# Designing a nanobody against a DUF2283 protein

Our target is a bacterial DUF2283 domain-containing protein: MKVFYDNEVDAAYIKFSNKKPSQVLELSDGFNVDVNEKKEIIGLEILDASKRIPLDSLFNWAIDKKQFITKRKSA

Our starting nanobody, numbered sequentially along its chain, is: QVQLQESGGGLVQPGGSLRLSCAASGDLSDMLFMGWYRQSPGKQRELVATITHTGNAKHVYSVKGRFTISRENAKNAWYLQMNSLKPEDTGVYYCHATRFDSGESWGQGTQVTVSS

Folding the sequences together gives this model.
């Protein structure tokens, strides 16, 4: 996964796959998804990104595993 | 490496129209953001319009309704149609691209002068 952000454009792109996209789907205003012919997600485009998400979220990713708790609670 | 070359600048009267073209030496499928910037005398370079990988266009407020960015993937080019030109639109216009490999490219610039 690779994340792009340009502060002049104020747009972000999250690339999930190197496969070639064939179609763009608009989810809502400012959120567009690249998909291939099998409707697999290739990438996500966020327009006006600073107004829609905390930009720190583009640089800091963590997987919350609490829904799949396989470890004892520490302490 | 991608090279960009602008064309279509010139001298025009207020209310006139110009169409700028940016020819890229590379495939537009490798580009994430494609855009136009301008620099007026005594000012910093500023964004004018962008078109993204997915085809979404954004224009700054001062040019909305007057300027239109577009792209033509088959020709490896994008354009800026400038209508209802005003003297404050005078400046050097640069095309710009950000690539998926994190590189960026700038054109050499083309002069647009709006004067009576």
């Amino acid at each position: 996964m690779k994340v792009f952000y340009d502060n002049e454009v104020d747009a972000a792109y999250i690339k999930f796959s190197n496969k070639k996209p064939s179609q763009v789907l608009e989810l809502s205003d400012g959120f567009n998804v690249d998909v291939n012919e099998k409707k697999e997600i290739i990438g996500l485009e966020i327009l006006d990104a600073s107004k829609r998400i905390p930009l720190d979220s583009l640089f800091n990713w963590a997987i919350d595993k609490k829904q799949f708790i396989t470890k004892r609670k520490s302490a | 490496q991608v090279q960009l070359q602008e064309s279509g600048g010139g001298l025009v009267q207020p209310g006139g129209s110009l169409r700028l073209s940016c020819a890229a030496s590379g495939d537009l499928s490798d580009m994430l953001f494609m855009g136009w910037y301008r620099q007026s005398p005594g000012k910093q370079r500023e964004l004018v319009a962008t078109i993204t990988h997915t085809g979404n266009a954004k224009h700054v407020y001062s040019v909305k309704g007057r300027f239109t960015i577009s792209r033509e993937n088959a020709k490896n080019a994008w354009y800026l149609q400038m209508n209802s030109l005003k003297p404050e639109d005078t400046g050097v216009y640069y095309c710009h691209a950000t690539r998926f490999d994190s590189g960026e490219s700038w054109g050499q610039g083309t002069q647009v002068t709006v004067s009576s």

Every structure and binding change here comes from a computer prediction of each variant's interface, and none is measured.

## The binder's CDR2 and CDR3

We begin with T54V+N56Y+S102L. With these substitutions present, the binder's hold on the target is predicted to loosen. Two polar side chains in CDR2 and one in CDR3 become more hydrophobic. Neither the variant nor the starting design settles into a reliable position on the target, so contacts cannot tell us why. The starting design remains our reference, the best design so far.

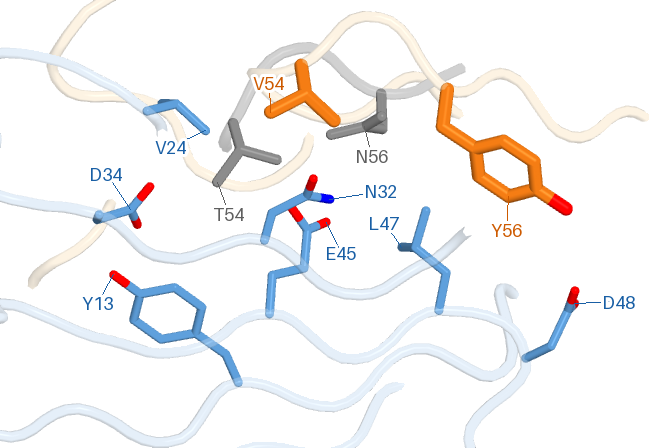
T54V and N56Y near the target's Val24, Asn32, Glu45 and Leu47, with old side chains in gray, new ones in orange and target residues in blue. Each close-up shows one of several predicted models, with close polar atoms joined by dashes; only those that persist from model to model count as bonds in the text.

Next, G103K: a worse binder, by prediction. A flexible CDR3 glycine becomes a long, positively charged lysine. Again there is no trustworthy binding geometry to explain the result, and we keep the glycine.

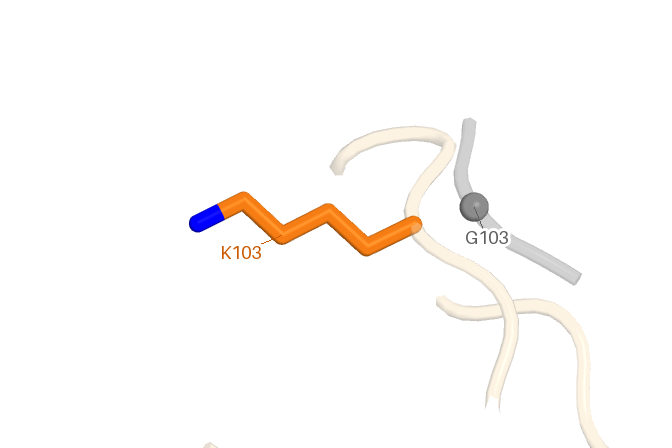
G103K, with no target residue close enough to be drawn.

Against the target, the H53N+T54A+N56S form is expected to perform worse than the reference. All three CDR2 side chains get smaller, but the binder's placement stays uncertain, and the cause with it. The reference is unchanged.

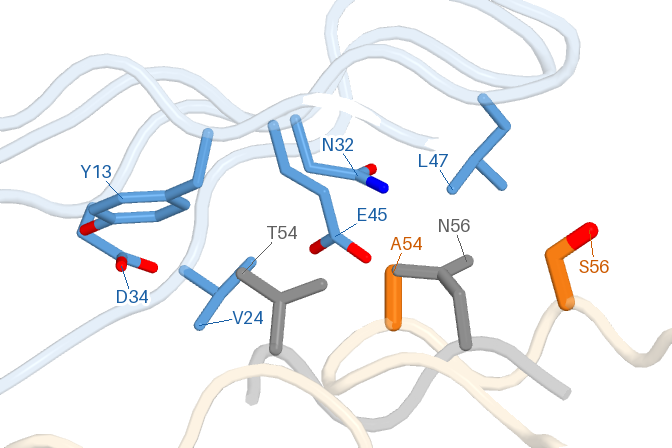
T54A and N56S near the target's Tyr13, Asn32, Glu45 and Leu47.

Now the binder is altered by T50P+N56S, and its predicted grip tightens. For the first time we have a well-defined complex to look at. In CDR2, Pro50 rests against the target's Val9, while Ser56 hydrogen-bonds to the target's Asn32 and Glu45 and lies against its Leu47.

Proline offers a compact, nonpolar ring to the valine, and serine places a hydroxyl close to the backbone, within reach of polar partners. Both seem well matched, but we cannot divide the credit. Notice that Ser56 was also present in the previous trial, so it does not guarantee a gain. This variant becomes the reference.

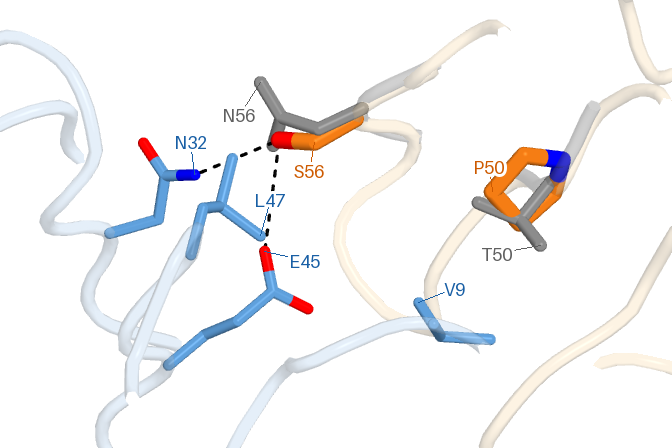
N56S and T50P with the target's Val9, Asn32, Glu45 and Leu47.

## CDR1 and the neighbouring loops

Here's the takeaway for S29F+L32F+P50T: predicted binding deteriorates sharply. In the reference, CDR1's Ser29 hydrogen-bonds to the target's Lys20, and its Leu32 sits against the target's Phe4 and Tyr13. The variant removes that hydroxyl, enlarges the leucine and takes the proline away from the target's Val9. The complex is no longer well defined. Any of the three could be responsible, and we keep none.

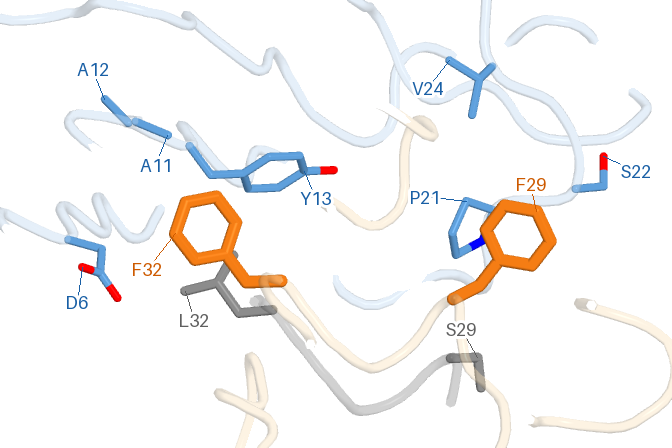
L32F and S29F near the target's Asp6, Tyr13, Pro21 and Val24.

Against the reference, the F33Y+S56N+F100Y variant loses heavily on predicted affinity. The binder's Phe33, in CDR1, had touched the target's Asp6, Val9 and Ala11, and Phe100, in CDR3, had touched the target's Phe4, Tyr13 and Lys15. Each ring gains a hydroxyl, while the hydrogen-bonding Ser56 reverts to asparagine.

No reliable placement survives. Perhaps the longer side chains do not fit, though the trial cannot say which. The reference stands.

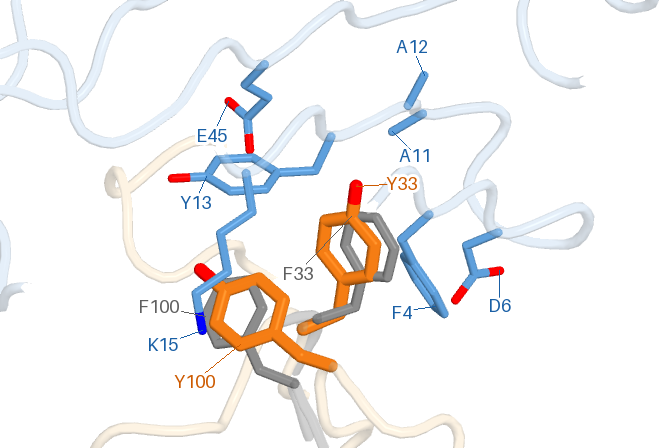
F33Y and F100Y near the target's Phe4, Asp6, Ala11, Tyr13 and Lys15.

## CDR2 and the strands around the target's Glu45

Provided T52L is present, the binder's hold is expected to loosen. The binder's Thr52 both touches the target's Glu45 and hydrogen-bonds to it. Leucine keeps the touch and reaches the target's Ala11 and Leu47, but has no hydroxyl to offer.

Elsewhere, the backbone at binder positions 53 and 54 picks up hydrogen bonds to Glu45, and the binder's Tyr37 meets the target's Glu8, while its Phe33 leaves the target's Val9. So new contacts need not mean a better design. A plausible reading is that the carboxylate prefers a small polar neighbour here. Thr52 stays.

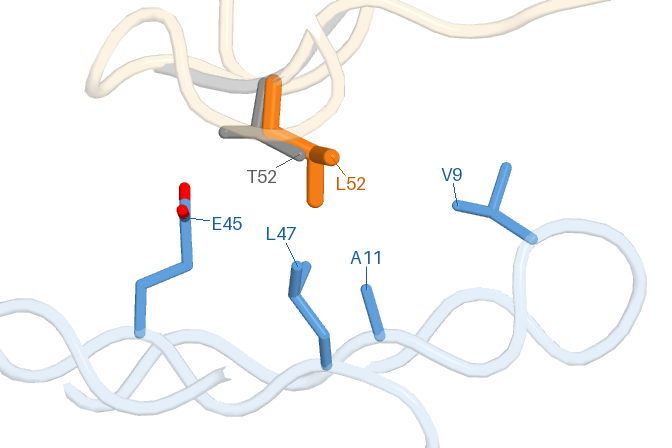
T52L with the target's Val9, Ala11, Glu45 and Leu47.

Then T54V: essentially no change in predicted binding. The binder's Thr54 sits against the target's Val24, Asn32 and Glu45, and hydrogen-bonds to the glutamate. Valine, nearly the same shape, keeps the packing and gives up the bond. This suggests that the hydroxyl is dispensable at 54, in contrast to the one at 52. With no gain, we keep the reference.

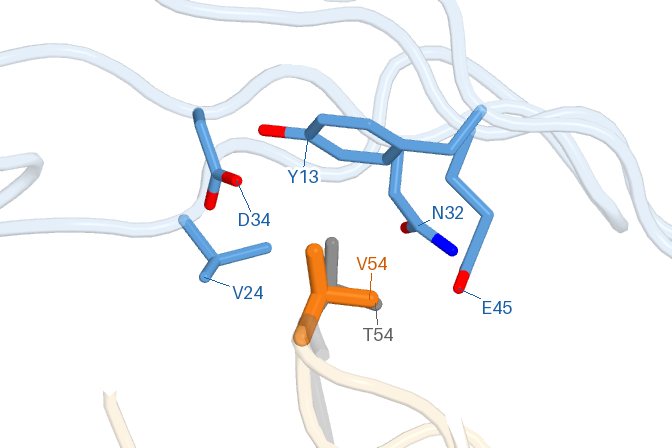
T54V with the target's Tyr13, Val24, Asn32, Asp34 and Glu45.

Against the target, the T54L+E104D form is predicted to perform far worse than the reference. Leucine brings more bulk to position 54 and removes its hydrogen bond to the target's Glu45. Aspartate shortens a CDR3 side chain that had no lasting contact with the target. The binder's position becomes uncertain, so we cannot tell which change is responsible, and neither is adopted.

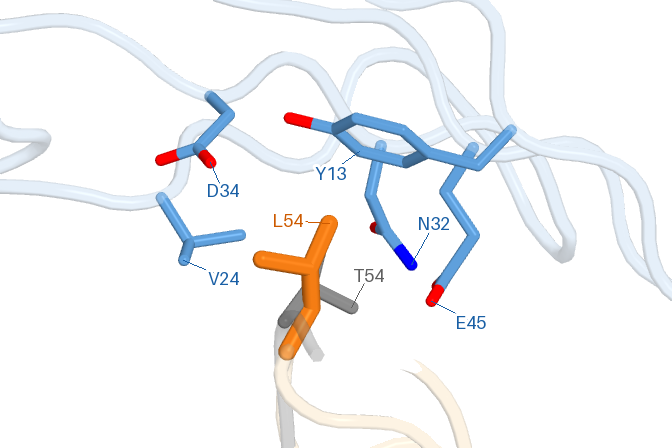
T54L near the target's Tyr13, Val24, Asn32, Asp34 and Glu45.

The binder is next altered by D30E+T52R+T98L, and its modelled grip loosens greatly. CDR1's Asp30 had formed a salt bridge with the target's Lys20, and glutamate keeps the charge but changes the reach. Thr98, in CDR3, had no persistent partner.

Arginine at 52 might look attractive beside the target's Glu45, but it is much larger than the threonine that bonded there. Crowding is one possibility, although there is no dependable complex to check it against. The reference stays.

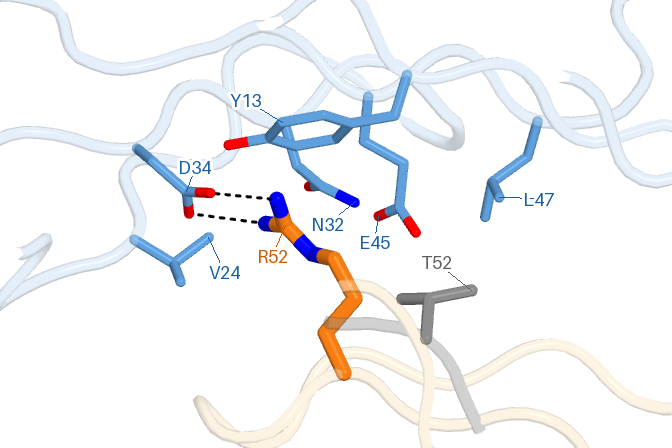
T52R near the target's Asn32, Asp34, Glu45 and Leu47.

The takeaway for T54L+T98L+S102G is that predicted binding improves. Leu54 gives up threonine's hydrogen bond but keeps its packing against the target's Val24, Asn32 and Glu45, and extends to the target's Tyr13, Val33 and Asp34. In CDR3, Leu98 just grazes the target's Asp6, and Gly102, like the serine before it, has no regular partner. The binder's His53 loses a hydrogen bond to Asp34, and its Phe100 leaves the target's Lys15.

It is tempting to credit Leu54 for covering more of these strands. But no trial isolates it, and both leucines have just appeared in losing combinations, so the accompanying substitutions evidently matter. All three changes enter the new reference.

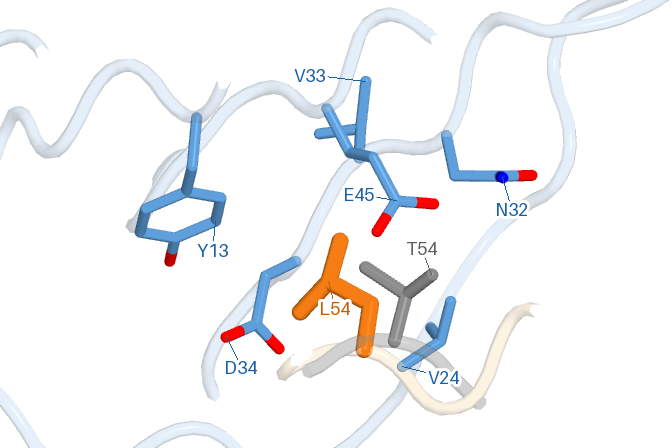
T54L with the target's Tyr13, Val24, Asn32, Val33, Asp34 and Glu45.

## Around the target's Asp6 and Tyr13

Against the reference, the F33T variant wins on predicted affinity by a wide margin. The binder's Phe33 had lain against the target's Asp6, Val9 and Ala11. Threonine lets go of Ala11, stays against the other two, and adds a hydrogen bond to Asp6. The binder's Tyr37 loses its hydrogen bond to the target's Glu8.

Because this is a single substitution, we can assign it the gain. The likely reason is that threonine suits a mixed surface, with a hydroxyl for the aspartate and a methyl group for the valine, whereas phenylalanine put a large nonpolar ring against a charge. Thr33 joins the reference.

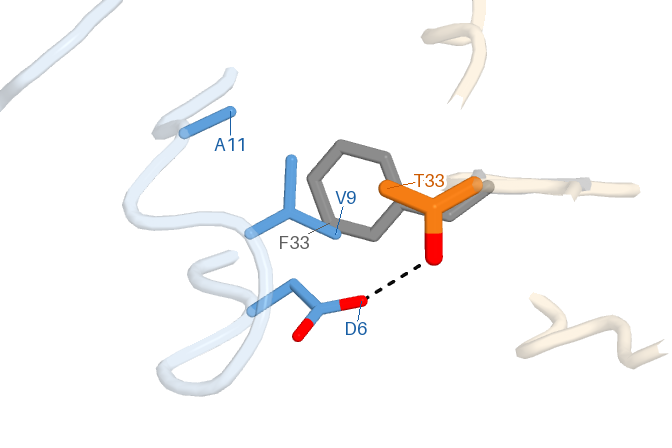
F33T with the target's Asp6, Val9 and Ala11.

With H53N+G103P+E104D present, the binder's hold is predicted to loosen considerably. His53, in CDR2, had rested on the target's Tyr13, and asparagine finds no stable partner. The binder's Leu54 also leaves the target's Val33, though its Leu47 now meets the target's Val9.

Positions 103 and 104 have no lasting target contact before or after, but proline could reshape CDR3. Either that or the lost histidine ring might explain the drop. We keep the reference.

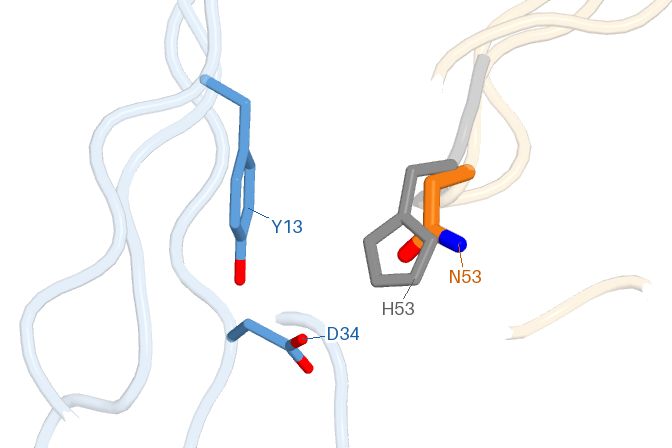
H53N with the target's Tyr13 and Asp34.

Now L32F+T33S+F100L: a much worse binder, as modelled. In the reference, the binder's Leu32 lies against the target's Phe4 and Tyr5, and its Phe100 against Phe4 and Tyr13. Exchanging leucine and phenylalanine keeps both positions hydrophobic but changes their shapes. Serine at 33 keeps a hydroxyl but lacks threonine's methyl group.

Conservative as these changes look, the binder no longer finds a clear position. Shape may matter as much as chemical class here, though we cannot single out a site. None is retained.

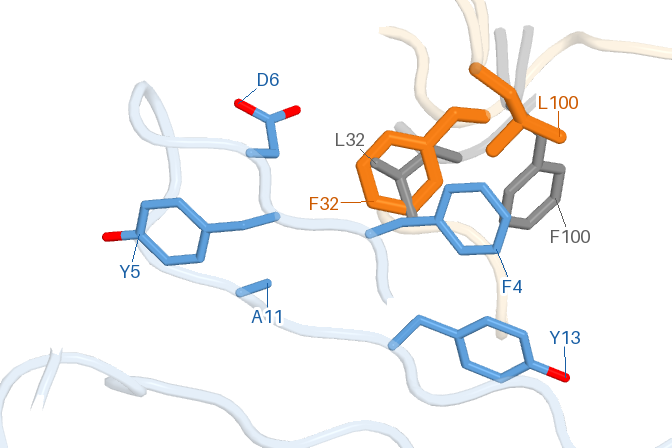
L32F and F100L near the target's Phe4, Tyr5, Asp6, Ala11 and Tyr13.

Against the target, the L54R+L98F form is expected to perform far worse than the reference. Arg54 stays against the target's Val24 and Asn32, forms a salt bridge with its Glu26 and bonds through the backbone to its Glu45. But it gives up leucine's packing on Tyr13, Val33, Asp34 and Glu45. Phe98 touches the target's Asp6, as Leu98 does in the reference.

The whole binder shifts. Its Leu32, Leu47 and Thr52 gain contacts, but His53 leaves the target's Tyr13, and Ser56 loses its hydrogen bonds to Asn32 and Glu45. The salt bridge apparently cannot make up for a disrupted CDR2, and the reference stands.

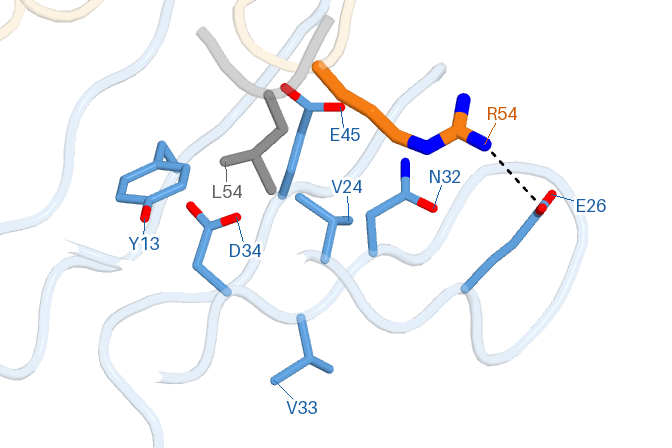
L54R with the target's Tyr13, Val24, Glu26, Asn32 and Glu45.

Alter the binder by M31V+H53N+L98R, and its predicted grip loosens markedly. Arg98 stays against the target's Asp6 and forms salt bridges with Asp6 and Glu8, while the binder's Tyr37 also touches and hydrogen-bonds to Glu8. Position 31, in CDR1, has no consistent contact either way.

Asn53, however, only brushes the target's Glu45, where histidine had rested on Tyr13. That repeated loss makes it a suspect, but the salt bridges may also be worth little, since charged groups must shed water to pair. We keep none of these.

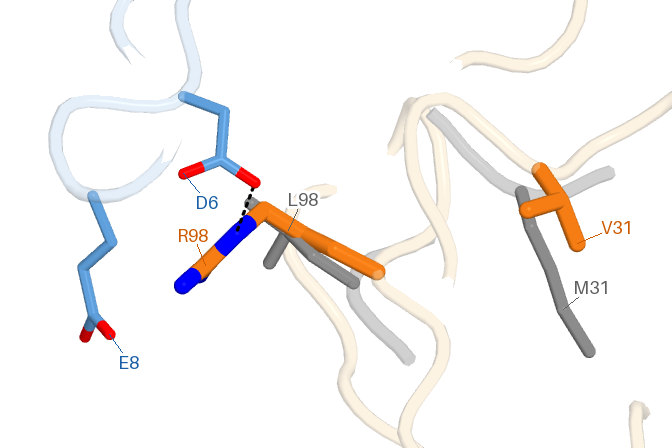
L98R and M31V with the target's Asp6 and Glu8.

And the takeaway for L54I+L98K is that computed binding deteriorates sharply. Lys98 keeps the contact with the target's Asp6 and adds a salt bridge to it. Ile54 retains leucine's partners except for the target's Tyr13, perhaps because it branches closer to the backbone.

We cannot separate the two effects. Still, we again see a new salt bridge accompany a loss, and again CDR2 gives up contact with Tyr13. The reference is unchanged.

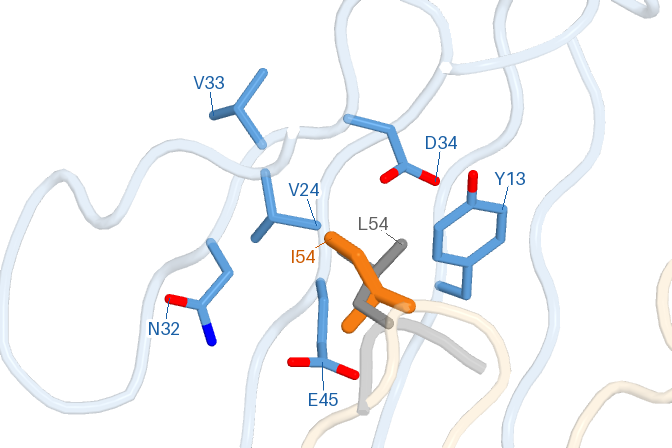
L54I with the target's Tyr13, Val24, Asn32, Val33, Asp34 and Glu45.

## The whole interface

The best design carries F33T+T50P+T54L+N56S+T98L+S102G. It has a confidently modelled interface and is predicted to bind far better than the start.

Its sequence is: QVQLQESGGGLVQPGGSLRLSCAASGDLSDMLTMGWYRQSPGKQRELVAPITHLGSAKHVYSVKGRFTISRENAKNAWYLQMNSLKPEDTGVYYCHALRFDGGESWGQGTQVTVSS

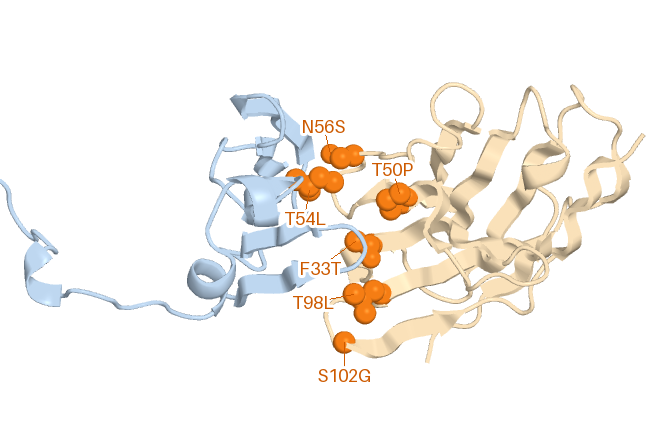
The final complex, with the target in pale blue, the binder in pale orange and side chains that differ from the start as orange spheres.

So what does this target want? The predictions favor small hydroxyl-bearing side chains beside its acidic residues: the binder's Thr33 at Asp6, Thr52 at Glu45, and Ser56 at Asn32 and Glu45. Thr33 has the clearest support. The binder's Lys58 adds a salt bridge to the target's Asp48, though no trial tests it.

Around those polar contacts, the predictions favor closely fitted packing. The binder's Pro50 meets the target's Val9, Leu32 and Phe100 meet Phe4, and Leu98 rests on Asp6. His53, Leu54 and Phe100 all touch the target's Tyr13, with Leu54 also covering Val24 and the strand from Asn32 to Asp34.

They disfavor a large aromatic ring at binder position 33 and a bulky replacement for Thr52. More tentatively, since these changes came in combinations, they argue against giving up contact with the target's Tyr13, and against putting long, positively charged side chains at 54 or 98 just to gain a salt bridge.